# Designing a nanobody against a bacterial DUF6884 domain-containing protein

Target, a bacterial DUF6884 domain-containing protein (possibly one domain of it): MALVSCVSAKRSHAAPAGDLYTSALFEKAKRYAMSNAGSWYVLSAKHGLLAPHTVVEPYEMTLNDMPSRERREWARKVTAQLERVVAPGDTVLFLAGAKYREGLMPPLRARDVEVVVPMAGMRIGEQLAWLTRQNAR

Starting nanobody: QVQLQESGGGLVQPGGSLRLSCAASGSISSFNGVGWYRQPPGKQREWVATILGRNLINYADSVKGRFAISRDNAKNTVYLQMNDLKPEDTAVYYCNAFRNGTESWGQGTQVTVSS

Here is the predicted structure of the unmutated complex.
Amino acid sequence: MALVSCVSAKRSHAAPAGDLYTSALFEKAKRYAMSNAGSWYVLSAKHGLLAPHTVVEPYEMTLNDMPSRERREWARKVTAQLERVVAPGDTVLFLAGAKYREGLMPPLRARDVEVVVPMAGMRIGEQLAWLTRQNAR
Amino acid sequence: QVQLQESGGGLVQPGGSLRLSCAASGSISSFNGVGWYRQPPGKQREWVATILGRNLINYADSVKGRFAISRDNAKNTVYLQMNDLKPEDTAVYYCNAFRNGTESWGQGTQVTVSS
């Protein structure tokens, strides 16, 4: 399973969550997730865990602007949502920034779920270059 | 910086088998992914197989069902079992590992499948 975080750039109208976000980073991460994992979901600042086909309205919200208390509340909500789609022994591939993943990784590991963060520590330009190389396969 | 060294290449007849090994100078359990690429004569390097984490395994369509990637973290070694080899599998095979987007590559081992 892969988790892709939302980005601020969005379409101006309702769309499936997998098609709502318009940045190059999101599109490259989406392609990587579809090629390398059996399933994928969007981590939405507003909605939590979204299946890619779920139609949602565009919104203006990011975890990057949330106080720590609100991010922890968001992480508890998403952790509960993940319990229905992730089982012990699974591997979760994170294609998401630190603020989106930090509250999710400990409870996943506690359930014997492996977490993989292939782009940890990279700046955005490095992430784009790496995804471009991976997707050219 | 981790160094990777491939071994196990050689000359084999069509339908034969080889097992490639990739020894790492450091712990491979710290890598996000490990894999194999190959460069056929006169062609660009192409992806063969990848393990992400402990069990997300993917293969190129041309090798599915014939090749098997595995790793042994205790031995810091990645393997590629190649069965039912065909002349089109002739290439230099490269081991690859990545962590946090930093990639390491081996020197390559030649595999030649010839009747």

The site spans target helices, strands and loops. The binder's CDR2 lies against target Asn36 and the strand residues Thr91 and Glu114. Its CDR1 meets target Pro118, its CDR3 reaches target Trp130 and Arg133, and binder Tyr37, Trp47 and Thr50 gather around target Arg137. Numbering is sequential along each chain, not by an antibody scheme.

All structures and binding outcomes here are computed predictions, not measurements. Each step alters the parent sequence, the best design so far, and substitutions always refer to the binder.

## Step 1: N32S, R54N, R99L, G101S

What happens when substitutions across all three CDRs remove two arginines?

Result: The set is expected to hurt binding greatly. In the parent, binder Asn32 rests on target Pro118, while binder Arg54 forms a salt bridge with target Asp112 and a backbone hydrogen bond to target Glu114. Binder Arg99 and Gly101 make little or no contact. The variant cannot be placed reliably, so the cause is unclear.

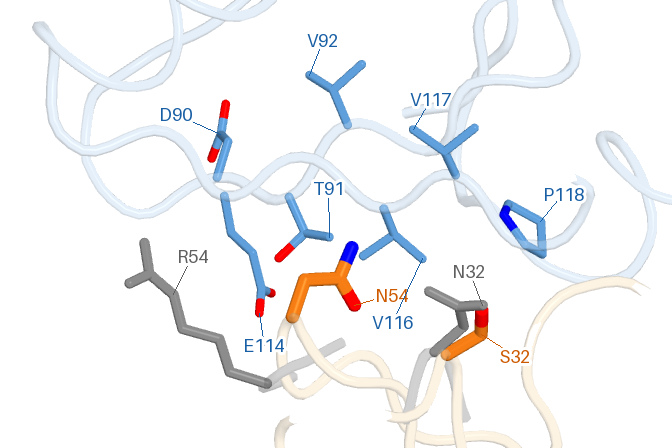
R54N and N32S, overlaid on the parent's pose, with old side chains gray, new ones orange and target residues, including Glu114 and Pro118, blue. Here and below, any dashes link polar atoms that lie close in one sampled model; the description keeps to bonds found in a majority of the models.

## Step 2: N32L, N100L, E103T

How do leucines in CDR1 and CDR3 fare alongside the removal of a CDR3 charge?

Result: These substitutions are expected to hurt badly. Binder Asn32 contacts target Pro118 in the parent, and binder Asn100 skims the same loop. Threonine cannot reproduce the salt bridge from binder Glu103 to target Arg133, which may matter, but no dependable complex emerges to show it.

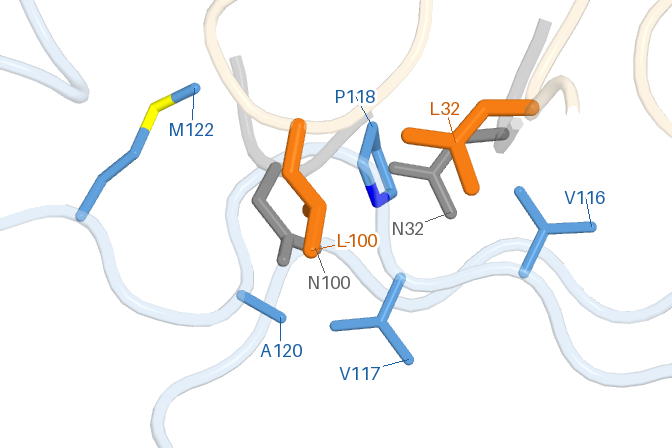
N32L and N100L with target Val117, Pro118, Ala120 and Met122.

## Step 3: N32I, L56F

What follows from isoleucine in CDR1 and an aromatic ring in CDR2?

Result: The pair is expected to help, and both enter the parent sequence. Binder Leu56 lies against target Thr91, whereas Phe56 also covers target Asn36, Ala37 and Leu93. The broad ring plausibly fills this partly nonpolar patch better. Binder Ile32 keeps the contact with target Pro118, now offering hydrocarbon to the proline ring.

Binder Arg54 loses its bonds to target Asp112, and binder Leu52 leaves target Asn36, so those contacts appear dispensable. Neither substitution can take sole credit.

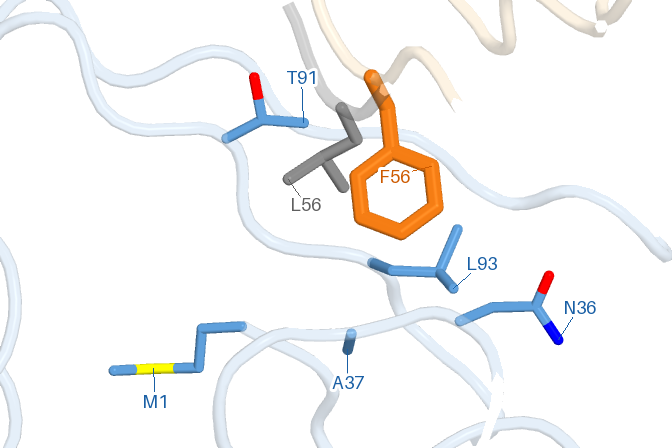
L56F among target Asn36, Ala37, Thr91 and Leu93.

## Step 4: R54Y, N55H, N58S

What if CDR2 gains two rings and a shorter polar side chain?

Result: Predicted binding is hurt severely. In the parent, binder Arg54 and Asn55 make backbone hydrogen bonds to target Glu114, and binder Asn58 bonds to the backbone of target Asn36. Adjacent rings might disturb this loop, although the variant's position is too uncertain to tell.

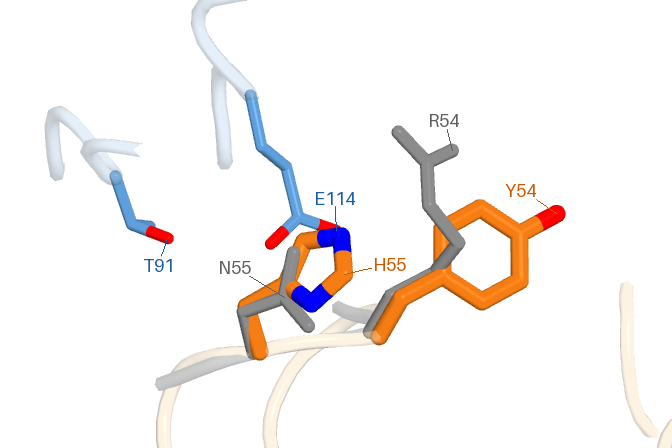
N55H and R54Y on the parent's pose, beside target Thr91 and Glu114.

## Step 5: R99L, N100D

How does the design respond to a more negative CDR3?

Result: This change is expected to hurt a great deal. Binder Arg99 has no lasting target contact, and binder Asn100 only brushes target Ala120 and Gly121. The variant finds no convincing placement, which such sparse contacts do not explain.

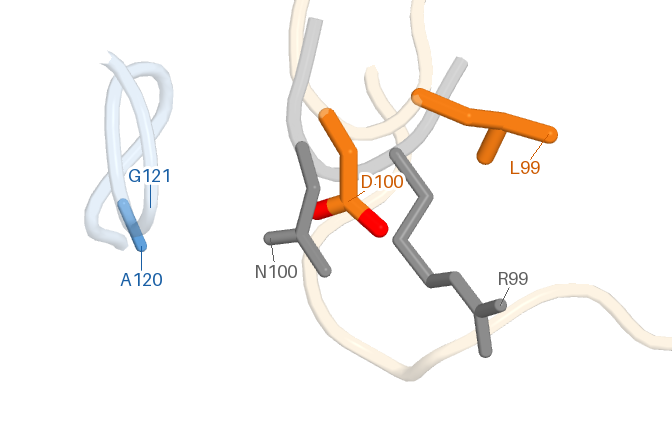
N100D and R99L with target Ala120 and Gly121.

## Step 6: I32V, G53N, R54Y, N55F

What comes of trimming a CDR1 side chain while rebuilding three consecutive CDR2 positions?

Result: Together they are expected to hurt sharply, and no reliable binding arrangement appears. Valine offers less surface than binder Ile32 does to target Pro118. Binder Gly53 sits lightly by target Glu114 and Val116, and replacing this flexible residue may strain the backbone through which binder Arg54 and Asn55 bond to that glutamate.

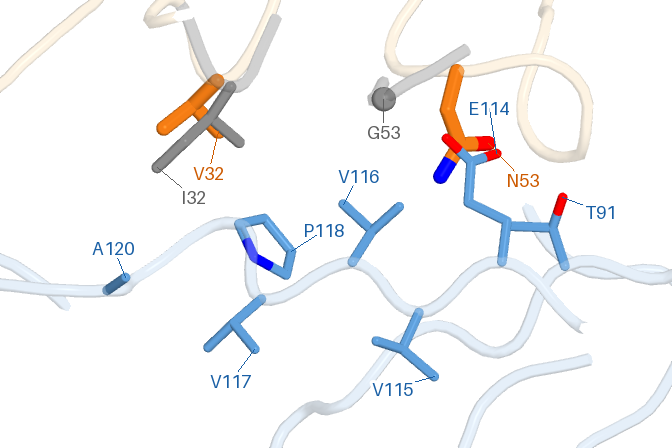
I32V and G53N superimposed on the parent's pose, with target Glu114, Val116 and Pro118.

## Step 7: R54K, F98L, N100D

What do lysine in CDR2 and leucine and aspartate in CDR3 do together?

Result: They are expected to help, and all three are carried forward. Binder Lys54 keeps arginine's charge, along with its packing and backbone hydrogen bond to target Glu114. Binder Leu98 replaces phenylalanine against target Trp130, while binder Asp100, like asparagine, only grazes target Ala120 and Gly121.

The starting salt bridge between binder Glu103 and target Arg133, absent from the parent, returns. CDR3 may be seated better, though no single substitution is isolated.

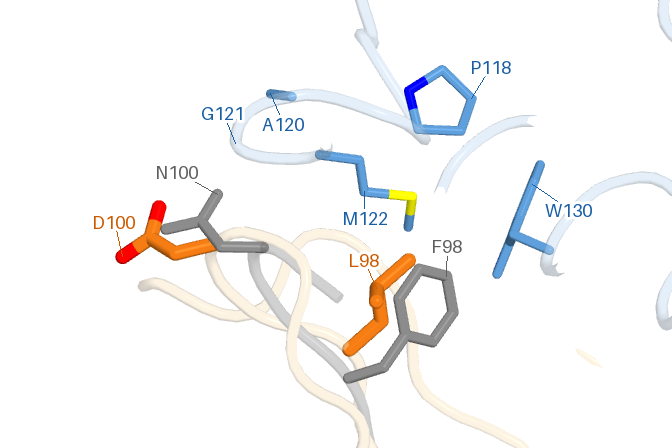
F98L and N100D with target Ala120, Gly121 and Trp130.

## Step 8: L52I, K54H, D100F

What if a CDR2 leucine changes its branching and two charged loop residues become rings?

Result: The combination is expected to hurt heavily. The parent sets binder Leu52 against target Leu93, binder Lys54 against target Glu114, and binder Asp100 at the interface's edge. Altered shape or the loss of positive charge near the glutamate could contribute, but the new contacts cannot be modelled with confidence.

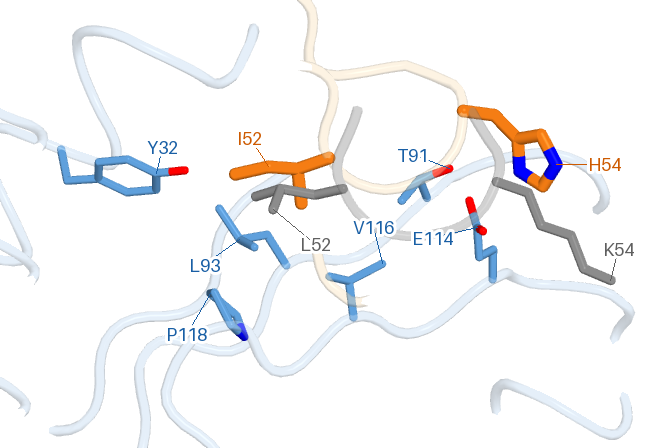
L52I and K54H with target Leu93, Glu114 and Val116.

## Step 9: I32V, F56Y

How much do one less carbon in CDR1 and an added hydroxyl in CDR2 matter?

Result: Small as they are, they are expected to hurt greatly. Binder Val32 loses isoleucine's packing on target Pro118 and merely skims target Val116 and Val117. Binder Tyr56 gains a hydrogen bond to the backbone of target Asn36 but gives up target Ala37.

Elsewhere, binder Tyr37 gains a hydrogen bond to target Gln134, while binder Thr50 loses its bond to target Arg137. The new bonds apparently do not repay the lost contacts.

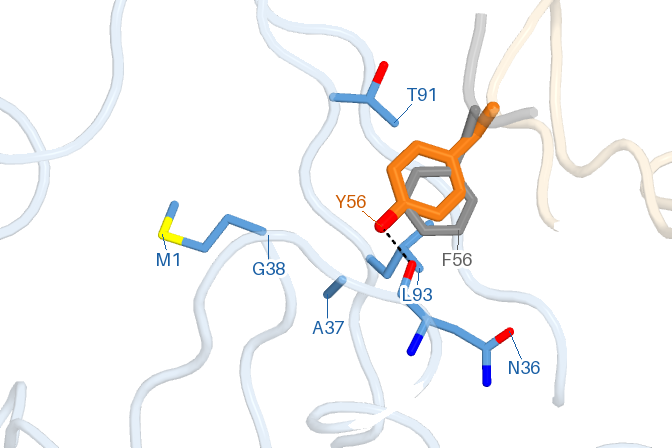
F56Y beside target Asn36, Ala37, Thr91 and Leu93.

## Step 10: I32V, T50L, N55V, F56W

How does a more hydrophobic CDR2 fare with valine in CDR1?

Result: Modelled binding is hurt substantially. Binder Val32 holds target Pro118 this time, binder Trp56 covers the same patch as phenylalanine, and binder position 55 makes only faint contact before and after. However, binder Leu50 lacks the hydroxyl that bonds threonine to target Arg137, and binder Leu52 slips off target Leu93.

Binder Tyr37 bonds to target Gln134 and binder Asp61 pairs with target Arg137, but binder Lys64 brings a like charge near that arginine. The losses and repulsion may outweigh the gains.

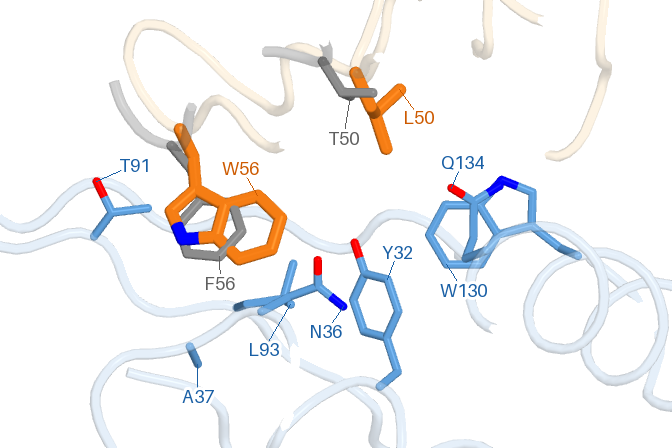
F56W and T50L with target Tyr32, Asn36, Leu93 and Gln134.

## Step 11: T50M, L52T, F56W

What happens when bulk is redistributed within CDR2?

Result: This is expected to hurt severely, leaving the binder's position unresolved. Methionine lacks the hydroxyl that binder Thr50 offers target Arg137, and threonine gives target Leu93 less nonpolar surface than binder Leu52 does. Either could matter, as could enlarging binder Phe56 on the neighbouring patch.

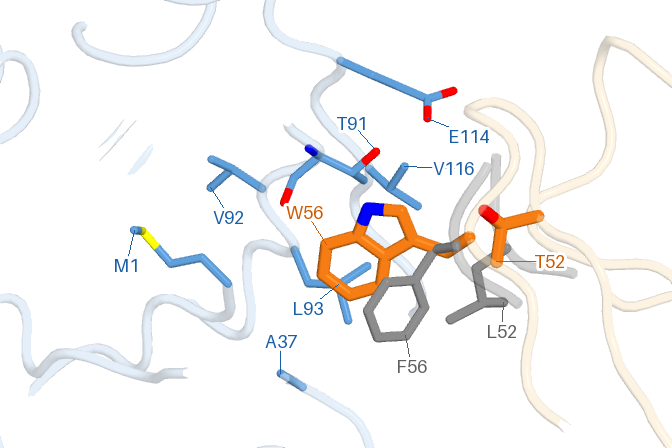
F56W and L52T laid over the parent's pose, with target Ala37, Thr91 and Leu93.

## Step 12: G53N, K54Q

What is the effect of two neighbouring amides in CDR2?

Result: They are expected to hurt badly, with no trustworthy complex predicted. Binder Gly53 lies close to target Glu114 and Val116, where a side chain may crowd the loop. Glutamine also removes the positive charge of binder Lys54 beside that glutamate. The two effects cannot be separated.

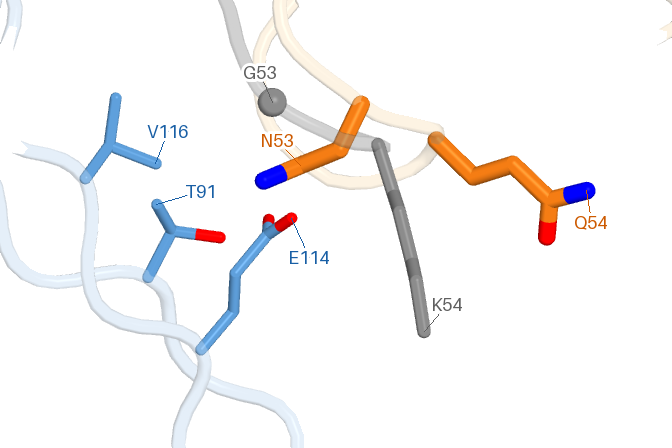
G53N and K54Q on the parent's pose, near target Thr91, Glu114 and Val116.

## Step 13: S29A, N58T, R99L, T102R

What if threonine enters CDR2 while CDR1 and CDR3 change at positions without steady target contact?

Result: The set is expected to help, and all four join the parent sequence. Binder Thr58 gives up asparagine's packing and hydrogen bond with target Asn36, only brushing that residue and target Arg137. Binder positions 29, 99 and 102 still make no lasting contact, so the contacts do not explain the gain.

R99L and N100D, which hurt the prediction as a pair in step 5, are now both present. Their effect appears to depend on the surrounding sequence.

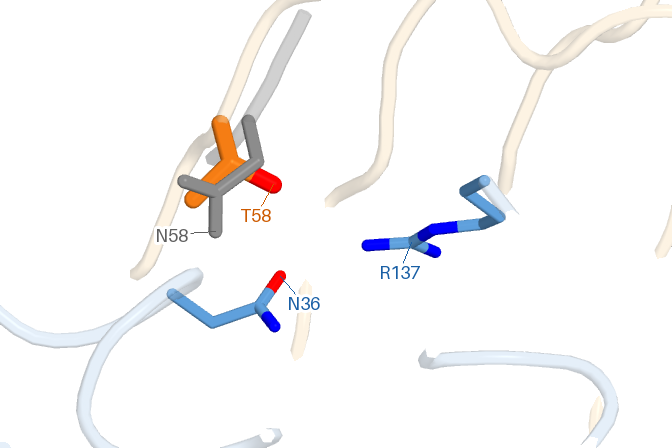
N58T with target Asn36 and Arg137.

## Step 14: G53H, T58L

How does CDR2 respond to larger residues at two lightly contacting positions?

Result: Predicted binding is hurt greatly, and the variant has no reliable placement. Binder Gly53 skims target Glu114 and Val116, and binder Thr58 skims target Asn36 and Arg137, but light contact need not mean spare room. As in steps 6 and 12, losing glycine's flexibility is a possible cause.

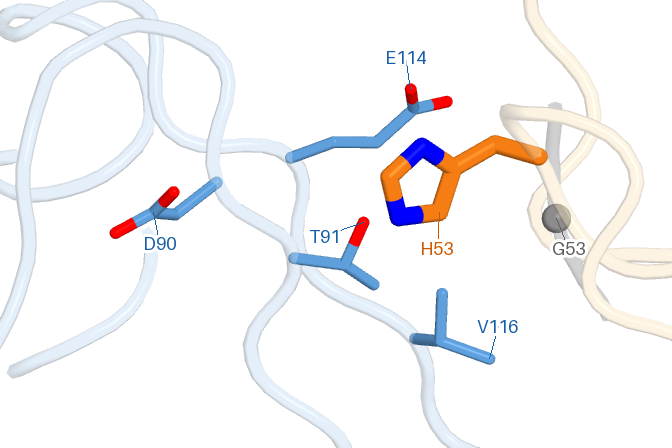
G53H near target Thr91, Glu114 and Val116.

## Step 15: I32N, K54R, T58N, L98F

What happens when four CDR positions return to their starting residues?

Result: The reversal is expected to hurt sharply, so the parent sequence stands. Binder Asn32, Arg54 and Phe98 still meet target Pro118, Glu114 and Trp130 respectively, but binder Asn58 does not recover its hydrogen bond to target Asn36. Binder Leu52 leaves target Leu93, and the backbone hydrogen bond between binder Gly101 and target Ala120 disappears. The parent's residues may therefore help position their neighbours.

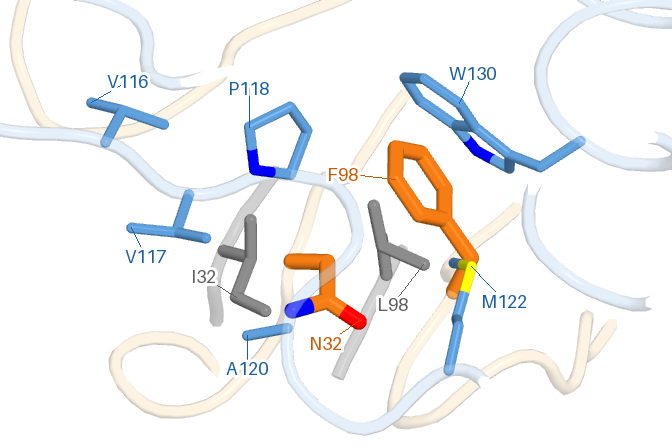
I32N and L98F with target Pro118, Ala120 and Trp130.

## The final design

The best design overall comes from step 13: QVQLQESGGGLVQPGGSLRLSCAASGSIASFIGVGWYRQPPGKQREWVATILGKNFITYADSVKGRFAISRDNAKNTVYLQMNDLKPEDTAVYYCNALLDGRESWGQGTQVTVSS

It carries S29A, N32I, R54K, L56F, N58T, F98L, R99L, N100D and T102R. Together these are expected to help binding greatly relative to the start, and the interface is predicted with confidence.

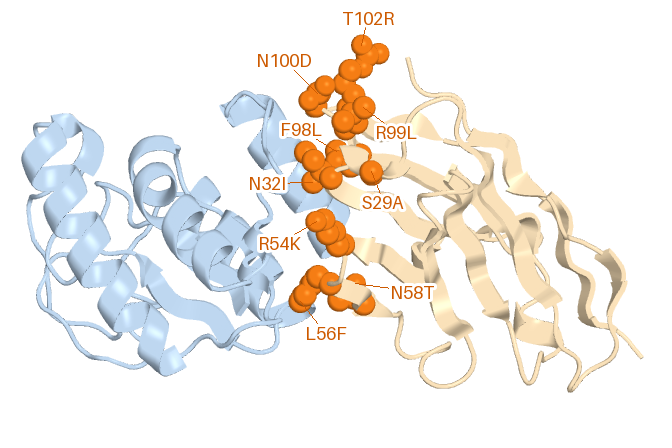
The final complex, with the target pale blue, the binder pale orange and side chains that differ from the start as orange spheres.

## What this target wants from a binder

The predictions favor closely fitted nonpolar side chains: binder Ile32 on target Pro118, binder Leu52 on target Leu93, binder Leu98 on target Trp130, and binder Phe56 across target Asn36, Ala37, Thr91 and Leu93.

They also favor polar anchors around that packing. Target Arg137 takes a hydrogen bond from binder Thr50 and rests against binder Trp47, while target Arg133 pairs with the acidic binder Glu103. Backbone hydrogen bonds link binder Lys54 and, less consistently, Asn55 to target Glu114, and binder Gly101 to target Ala120.

In the binder, the predictions disfavor designs that replace Thr50, Leu52 or Gly53, put a ring at position 54, shorten Ile32 to valine, or exchange Phe56 for tyrosine or tryptophan. Each of these changes comes with others, so the cautions apply most firmly to the combinations tried.